Q: What chemical problem does this site pose for a binder?

A: The target, a DUF2922 domain-containing protein from Curtobacterium, offers a helix face rich in alanine, with a neighbouring loop and strand. Small side chains give little to grip, so a binder has to fit closely while satisfying the polar and charged groups among them. All structures and binding outcomes here come from computation, not measurement.

Q: The target sequence is: MADPIFEQVFTVARGDEAITSYQMTQAKAEADLARVQAAMVTASLTPDIVLATVEKTTTYGKPIPITA

The starting binder, a nanobody numbered sequentially along its chain, is: QVQLVESGGRLVQTGGSLRLSCAASGDTSSIYTEGWFRQAPGKEREFVAAIAGRLGSTYYADSVAGRFTISRDNAKNTVALQMNSLKPEDTAIYYCAAIVRRSRSDSAVYWGQGTQVTVSS

In silico complex, binder last:
């Protein structure tokens, strides 16, 4: 059995929910933050969103042979 | 409290370049995102460019991408907008904005007074 793989990924959050795609780098998630904050300010909304980190866990099942 | 003062707006010819500056003072340590907006006569205010985070990640409106560059000078507490290949459509009052985050649930947006940019034919 393969052990889980743990990775840290980045997103933009509002409250407890991610509201943008997960990004592998903080810089890309910061660009998403700037984009969404700009949209909120344009709509006269308070930009109450934050940069966040999320632990990504990957688990692989057992290999299944491919037969000819 | 954060105070923002824009400078550098003036009359320039089509195809010209101009550099705007935004000086921040007051409680600037909590500023997370800075940006530029603009408003032309008879139009709604529109987003131009933003720079966010410690890494200085940038985002641009489609209408200015490739022509304008936002940058930060943390030593001077200033944000600049380098505007190249200017068009008459870029004529507007340009406003600097800063988003200050003081706590998990406390955010505020601060605005400067604006600086006029006029691009002539």
């Amino acid at each position: 059995m393969a052990d889980p793989i743990f990775e840290q990924v980045f997103t933009v959050a509002r409250g407890d929910e991610a509201i943008t795609s997960y990004q592998m780098t903080q810089a890309k998630a910061e660009a998403d933050l700037a984009r969404v904050q700009a949209a909120m300010v344009t709509a006269s909304l308070t930009p109450d969103i934050v940069l966040a980190t999320v632990e990504k866990t990957t688990t692989y099942g057992k290999p299944i042979p491919i037969t000819a | 409290q954060v105070q923002l003062v824009e400078s550098g707006g003036r009359l320039v010819q089509t195809g010209g370049s101009l550099r705007l500056s935004c000086a921040a003072s007051g409680d600037t340590s909590s500023i997370y995102t800075e940006g530029w907006f603009r408003q032309a006569p008879g139009k709604e205010r529109e987003f131009v460019a933003a720079i966010a985070g410690r890494l200085g990640s940038t985002y641009y409106a489609d209408s200015v991408a490739g022509r304008f560059t936002i940058s930060r000078d943390n030593a001077k507490n200033t944000v600049a907008l380098q505007m190249n290949s200017l068009k008459p459509e870029d004529t507007a009052i340009y406003y600097c904005a800063a988003i200050v985050r003081r706590s998990r649930s406390d955010s505020a947006v601060y605005w400067g007074q604006g600086t006029q940019v006029t691009v002539s034919s």

How do they meet?

A: The binder's CDR2 lies along the target helix from Q26 to R35. T33 in CDR1 hydrogen-bonds to target Q37, and CDR3 reaches target P47 and V50. In the framework, F47 rests on target A38, and F37 and W111 on target V41. This design is the first running best, and each variant mutates the running best and is compared with it.

Q: Does Y59Q render the binder less effective at binding the target?

A: Yes, less effective, as predicted. Y59 in CDR2 lies against target A34 and R35, and the glutamine variant has no reliable pose. A flexible amide probably cannot replace a broad ring covering a methyl group and an arginine's hydrocarbon stem.

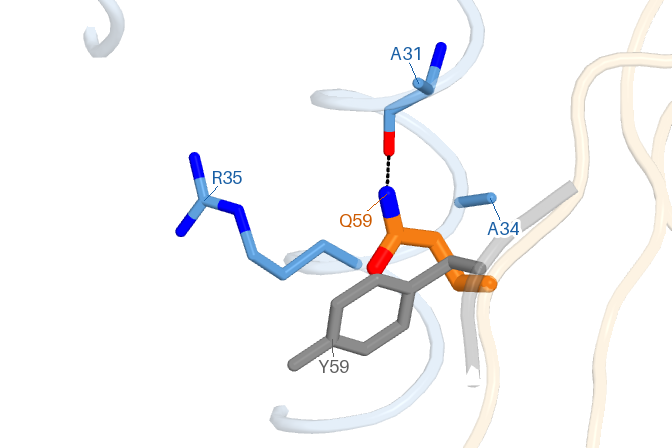
Y59Q near target A31, A34 and R35, with the old side chain gray, the new one orange and target residues blue. In every panel, a dashed line is a polar contact in that particular model; a bond that most other predictions lack is treated as absent in the text.

Q: Would L55F+S57G+T58Y+Y59K help or hurt the interaction?

A: Hurt, badly, in the prediction. In CDR2, L55 covers target Q26, A27 and E30, S57 hydrogen-bonds to A27's backbone and to E30, and T58 grazes A31. No convincing complex emerges. Trading the Y59 ring for a lysine beside target R35 is a plausible culprit, but no mutation is isolated.

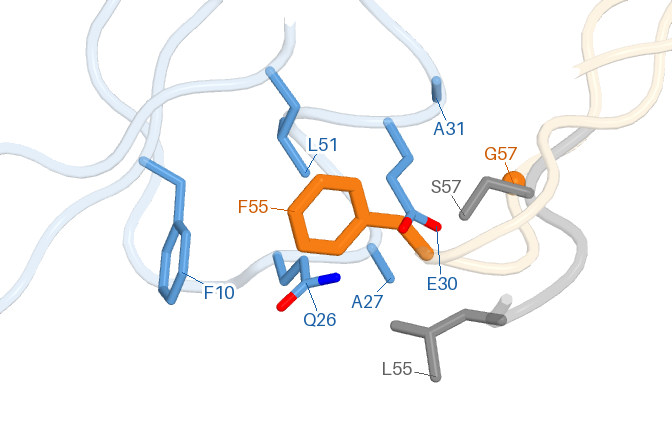
L55F and S57G overlaid on the earlier pose, near target Q26, A27, E30 and A31.

Q: If I99A were made, would binding suffer?

A: Yes, predicted binding would suffer greatly. I99 in CDR3 packs against target Q37 and P47, bridging helix and loop. The variant cannot be placed with confidence, perhaps because a methyl group leaves that space unfilled.

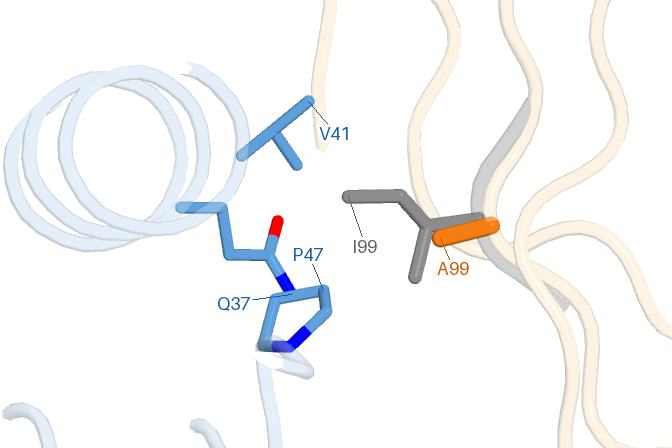
I99A overlaid on the earlier pose, near target Q37, V41 and P47.

Q: Choose one label for I99L: beneficial, detrimental, or neutral.

A: Detrimental in the prediction, though less so than alanine. Leucine restores the greasy bulk, yet the pose remains uncertain. The space by target Q37 and P47 seems to select for shape too, favoring isoleucine's branch close to the backbone.

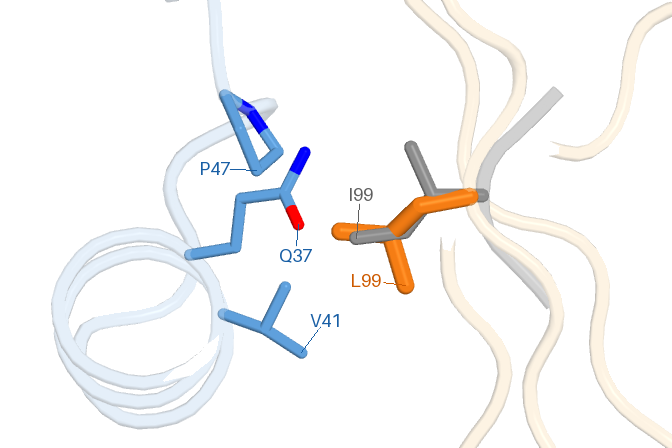
I99L beside target Q37, V41 and P47.

Q: Does Y32L+G56D+I99L+S107D make the binder less effective?

A: Yes, far less, by prediction, and it has no dependable pose. Y32 in CDR1 normally rests on target L33, G56 in CDR2 skims target E30, and S107 in CDR3 skims target T46, P47 and D48. I99L is unfavorable alone, and both new aspartates could meet repulsion from target acids, but their shares are unknown.

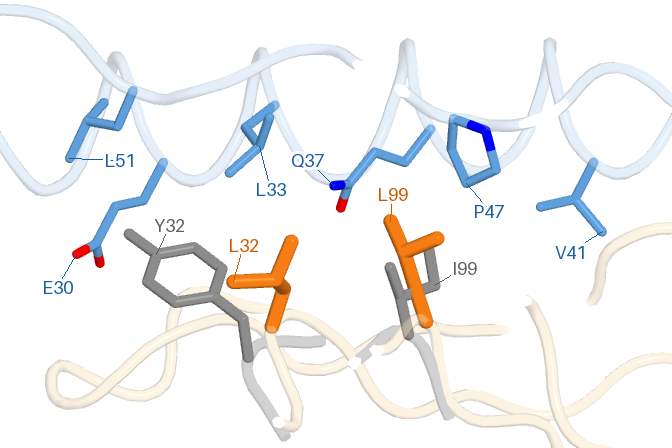
I99L and Y32L overlaid on the earlier pose, near target L33, Q37 and P47.

Q: Would S107N help or hurt?

A: Neither, really, according to the model. Asparagine brushes target T46, P47 and D48 as lightly as serine does, although binder V109 loses its packing on P47. This edge position apparently tolerates either neutral polar side chain. The running best stays unchanged.

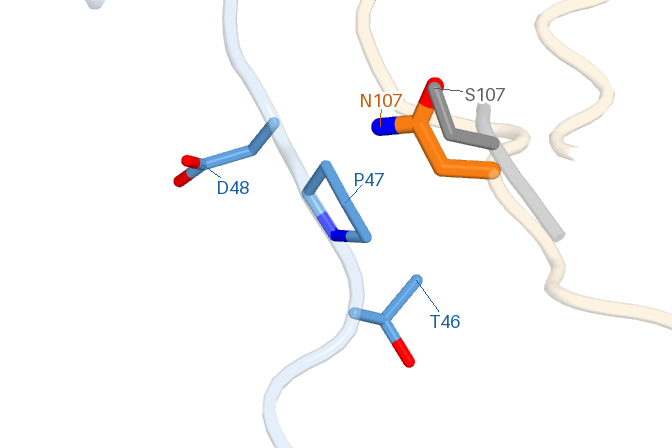
S107N beside target T46, P47 and D48.

Q: If Y32T were made, would binding suffer?

A: No, predicted binding would actually improve. Threonine gives up the packing on target L33 and makes no steady contact itself, but the backbones of binder R54 and G56 gain hydrogen bonds to target E30. Removing the ring may let CDR2 settle closer, where its amides can serve the glutamate. Y32T joins the running best.

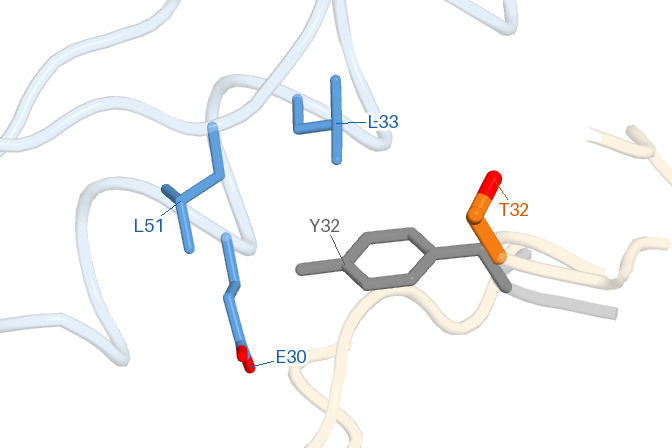
Y32T near target E30, L33 and L51.

Q: Is S57Y beneficial, detrimental, or neutral?

A: Strongly detrimental, the prediction says. Serine sits against target E30 and A31, hydrogen-bonding to E30 and the backbone of A27. With tyrosine there is no trustworthy pose, and its ring is probably too large for a spot so near the helix.

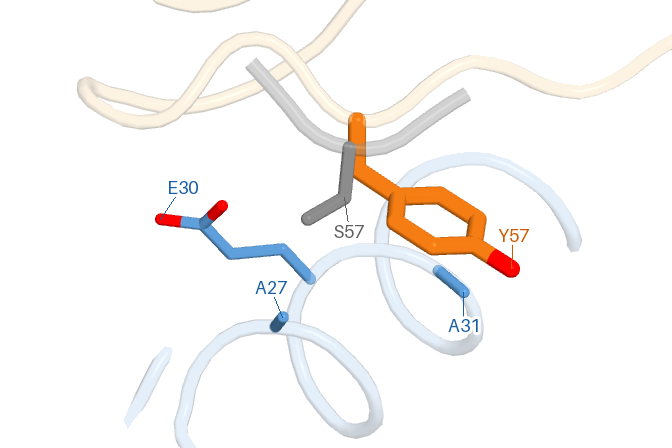
S57Y beside target A27, E30 and A31.

Q: Does G53A render the binder less effective?

A: Yes, much less effective in the model. G53 in CDR2 has only a glancing contact with target E30, so contacts do not explain why the pose becomes unreliable. Glycine may permit a backbone turn, or a close fit, that even a methyl group disrupts.

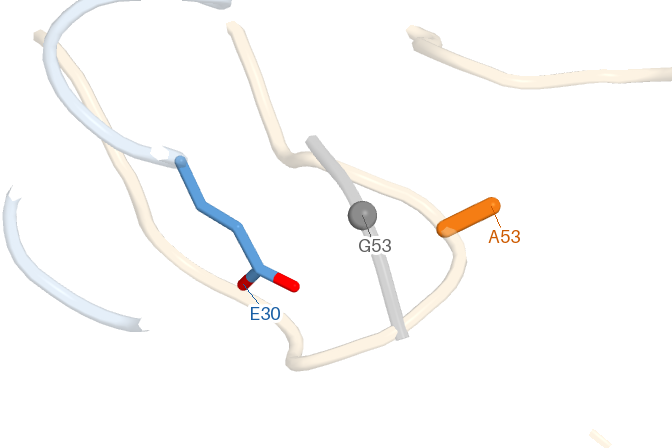
G53A overlaid on the earlier pose, near target E30.

Q: Would A50P help or hurt the interaction?

A: It is predicted to hurt. Alanine at this CDR2 position hardly reaches target A34, whereas proline packs on both A34 and A38. However, binder G56 loses its hydrogen bond to target E30, and Y59 its packing on A34. The rigid ring seems to gain local contact by displacing more useful neighbours.

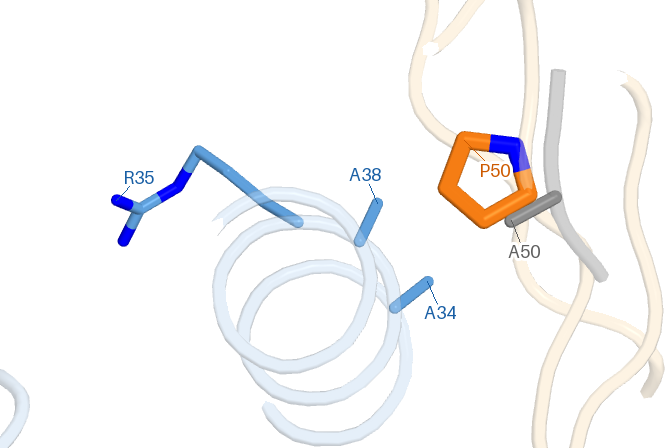
A50P beside target A34, R35 and A38.

Q: If A52G+T58D+Y59W+V109Y were made, would binding suffer?

A: Yes, severely, as computed, with no credible pose. The variant removes the CDR2 methyl of A52 from target A34, puts an acid near target A31, and enlarges both the ring on A34 and R35 and the CDR3 valine on target P47. Any of these could spoil a close fit.

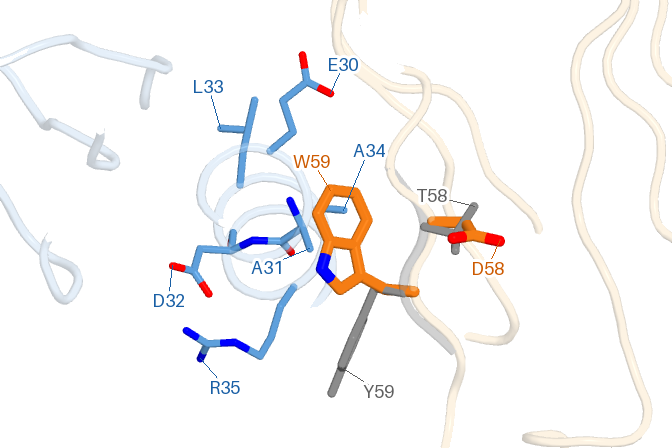
Y59W and T58D overlaid on the earlier pose, near target A31, A34 and R35.

Q: Choose a label for V109P: beneficial, detrimental, or neutral.

A: Detrimental, by a large predicted margin. Valine packs on target P47, and the proline variant's placement is unresolved. Since that contact vanishes harmlessly with S107N, the likelier cause is proline restricting the CDR3 backbone and removing an amide hydrogen.

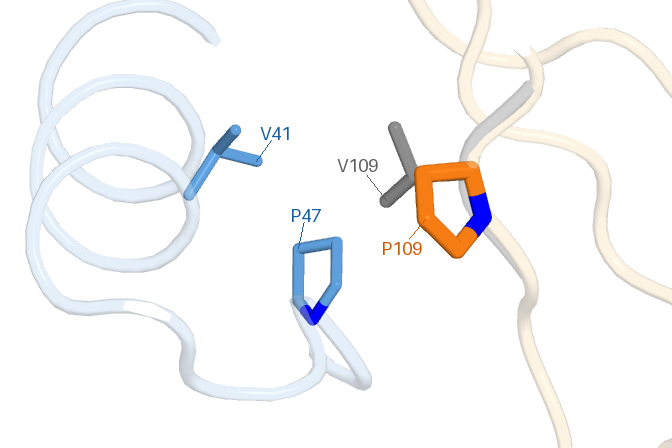
V109P overlaid on the earlier pose, near target V41 and P47.

Q: Does R104Y make the binder less effective?

A: Yes, it is modelled as less effective. This CDR3 residue shifts from grazing target V50 to grazing target G15. Binder S107 gains a hydrogen bond to the backbone of target P47, but R101 leaves target V50 and G56 loses its bond to target E30. As with A50P, that loss accompanies a decline, suggesting the bond matters.

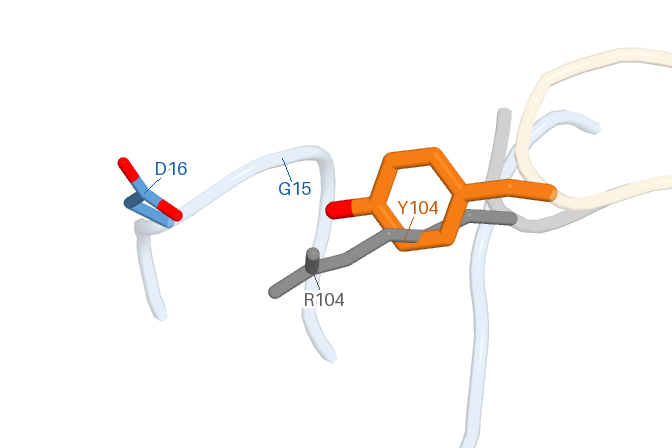
R104Y near target G15 and D16.

Q: Would G53S+S57R+T58V+V109I help or hurt?

A: Hurt considerably, in the prediction, and no firm pose remains. Arginine might seem a partner for target E30, but it adds bulk where tyrosine fares poorly, and the variant also replaces the sensitive G53. Those are reasonable suspects, though the changes near target A31 and P47 cannot be cleared.

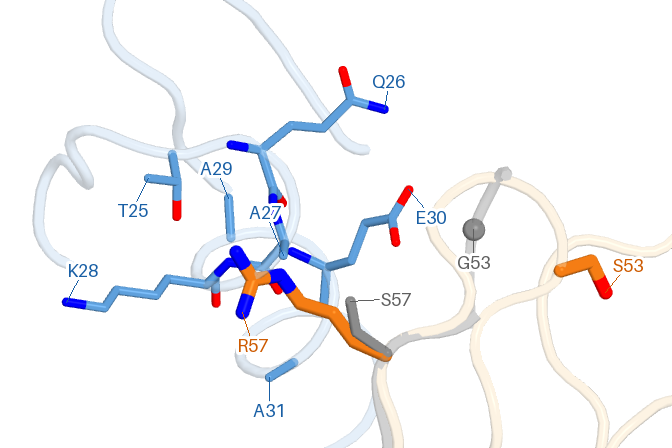
S57R and G53S overlaid on the earlier pose, along target T25 to A31.

Q: If R54S were made, would binding suffer?

A: No, it is expected to improve. R54 in CDR2 engages target E30 through its backbone, without a salt bridge. Serine keeps that bond and adds a hydrogen bond to target Q26, its short hydroxyl apparently well placed for the glutamine. The running best now carries Y32T+R54S.

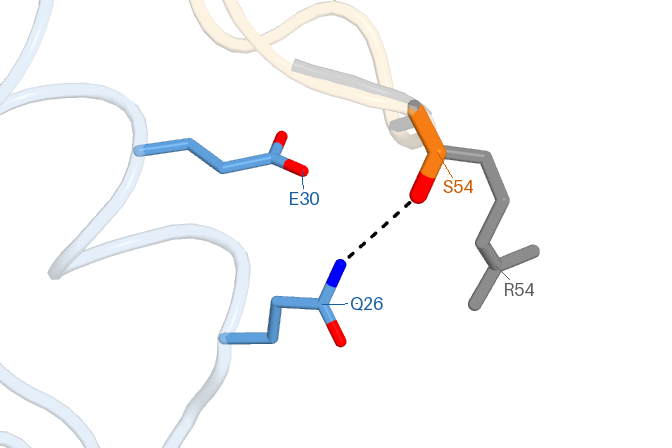
R54S beside target Q26 and E30.

Q: On this background, is S57Y beneficial, detrimental, or neutral?

A: Again strongly detrimental by prediction. S57 now also packs on target A27 and bonds to target E30 through its backbone as well as its side chain. Tyrosine once more leaves the pose in doubt, consistent with a shortage of room.

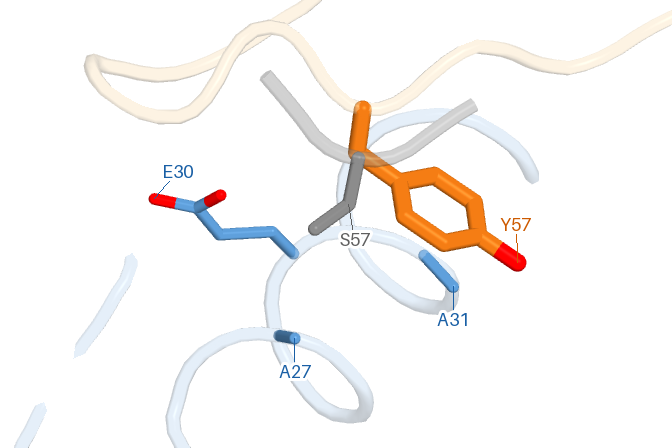
S57Y in the R54S background, beside target A27, E30 and A31.

Q: Does L55I+G56E+R101A+S107N render the binder less effective?

A: Yes, the computed loss is large, and no clear pose is found. The backbones of L55 and G56 both bond to target E30, so a branched residue and an acid there could distort the turn or repel the glutamate. R101A also removes the side chain on target V50, and S107N alters one now resting on target D48. The effects cannot be separated.

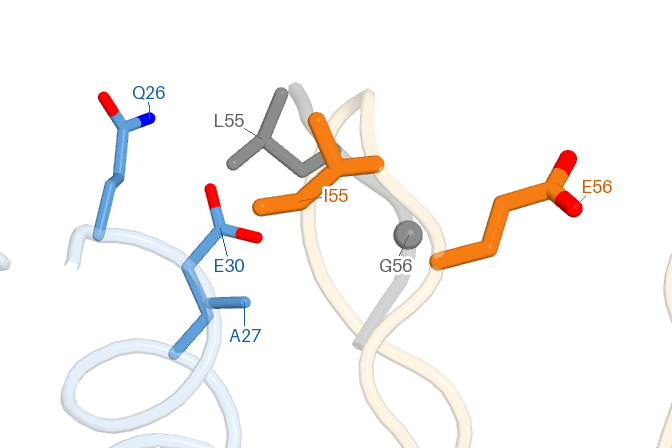
L55I and G56E beside target Q26, A27 and E30.

Q: Would L55Y+S57G+D106R+S107R help or hurt?

A: Help, in the prediction, so all of them are carried forward. Y55 keeps leucine's packing on target Q26, A27 and E30 and its backbone bond. G57 retains only its backbone bond to E30, while binder A52 gains packing there. In CDR3, R106 brushes target D48, where aspartate has no steady contact. R107 trades serine's packing on D48 for a backbone hydrogen bond to it and packing on target P47.

Positive charge plausibly suits D48, and glycine may let CDR2 lie closer. No mutation earns the credit alone, and S57G also appears in an earlier combination that fares badly.

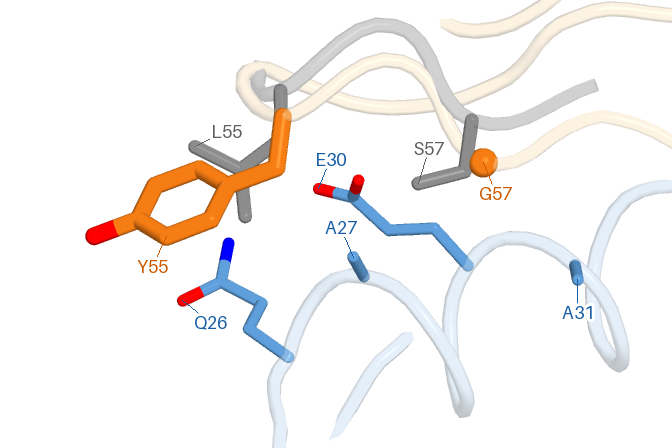
S57G and L55Y beside target Q26, A27, E30 and A31.

Q: Which design is best overall?

A: The one carrying Y32T+R54S+L55Y+S57G+D106R+S107R. It has a confidently modelled interface and is predicted to bind far better than the start.

Its sequence is: QVQLVESGGRLVQTGGSLRLSCAASGDTSSITTEGWFRQAPGKEREFVAAIAGSYGGTYYADSVAGRFTISRDNAKNTVALQMNSLKPEDTAIYYCAAIVRRSRSRRAVYWGQGTQVTVSS

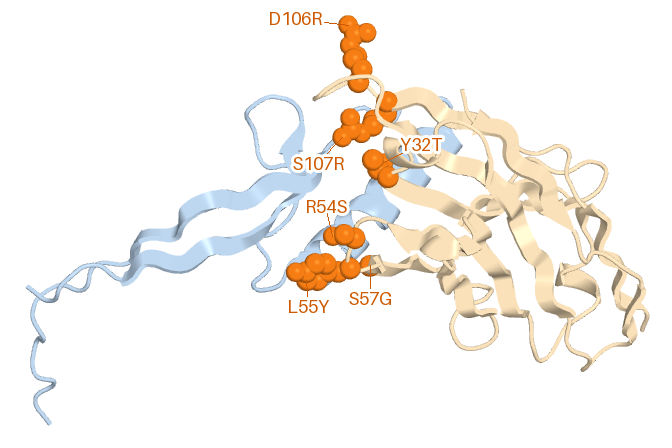
The final complex, with the target pale blue, the binder pale orange and side chains that differ from the start as orange spheres.

Q: What does this target want from a binder?

A: The predictions favor a CDR2 whose backbone, from 54 to 57, hydrogen-bonds to target E30. That goes with glycine at 53 and 56, serine at 54 for target Q26, leucine or tyrosine at 55, a small residue at 57, and threonine over tyrosine at 32.

Further along, they favor Y59 on target A34 and R35, and I99 between target Q37 and P47, with V109 alongside. The best design also keeps A52 against the helix, T33 bonded to target Q37, and the framework aromatics on target A38 and V41, though none is varied alone. Arginines at 106 and 107 appear to suit target D48, with support only in combination.

The predictions disfavor bulk at 53 or 57, proline at 50 or 109, tyrosine at 104, glutamine at 59, and a smaller or differently branched residue at 99. New acids near target E30 or D48 are suspect, as is any added contact that costs CDR2 part of its hold on E30.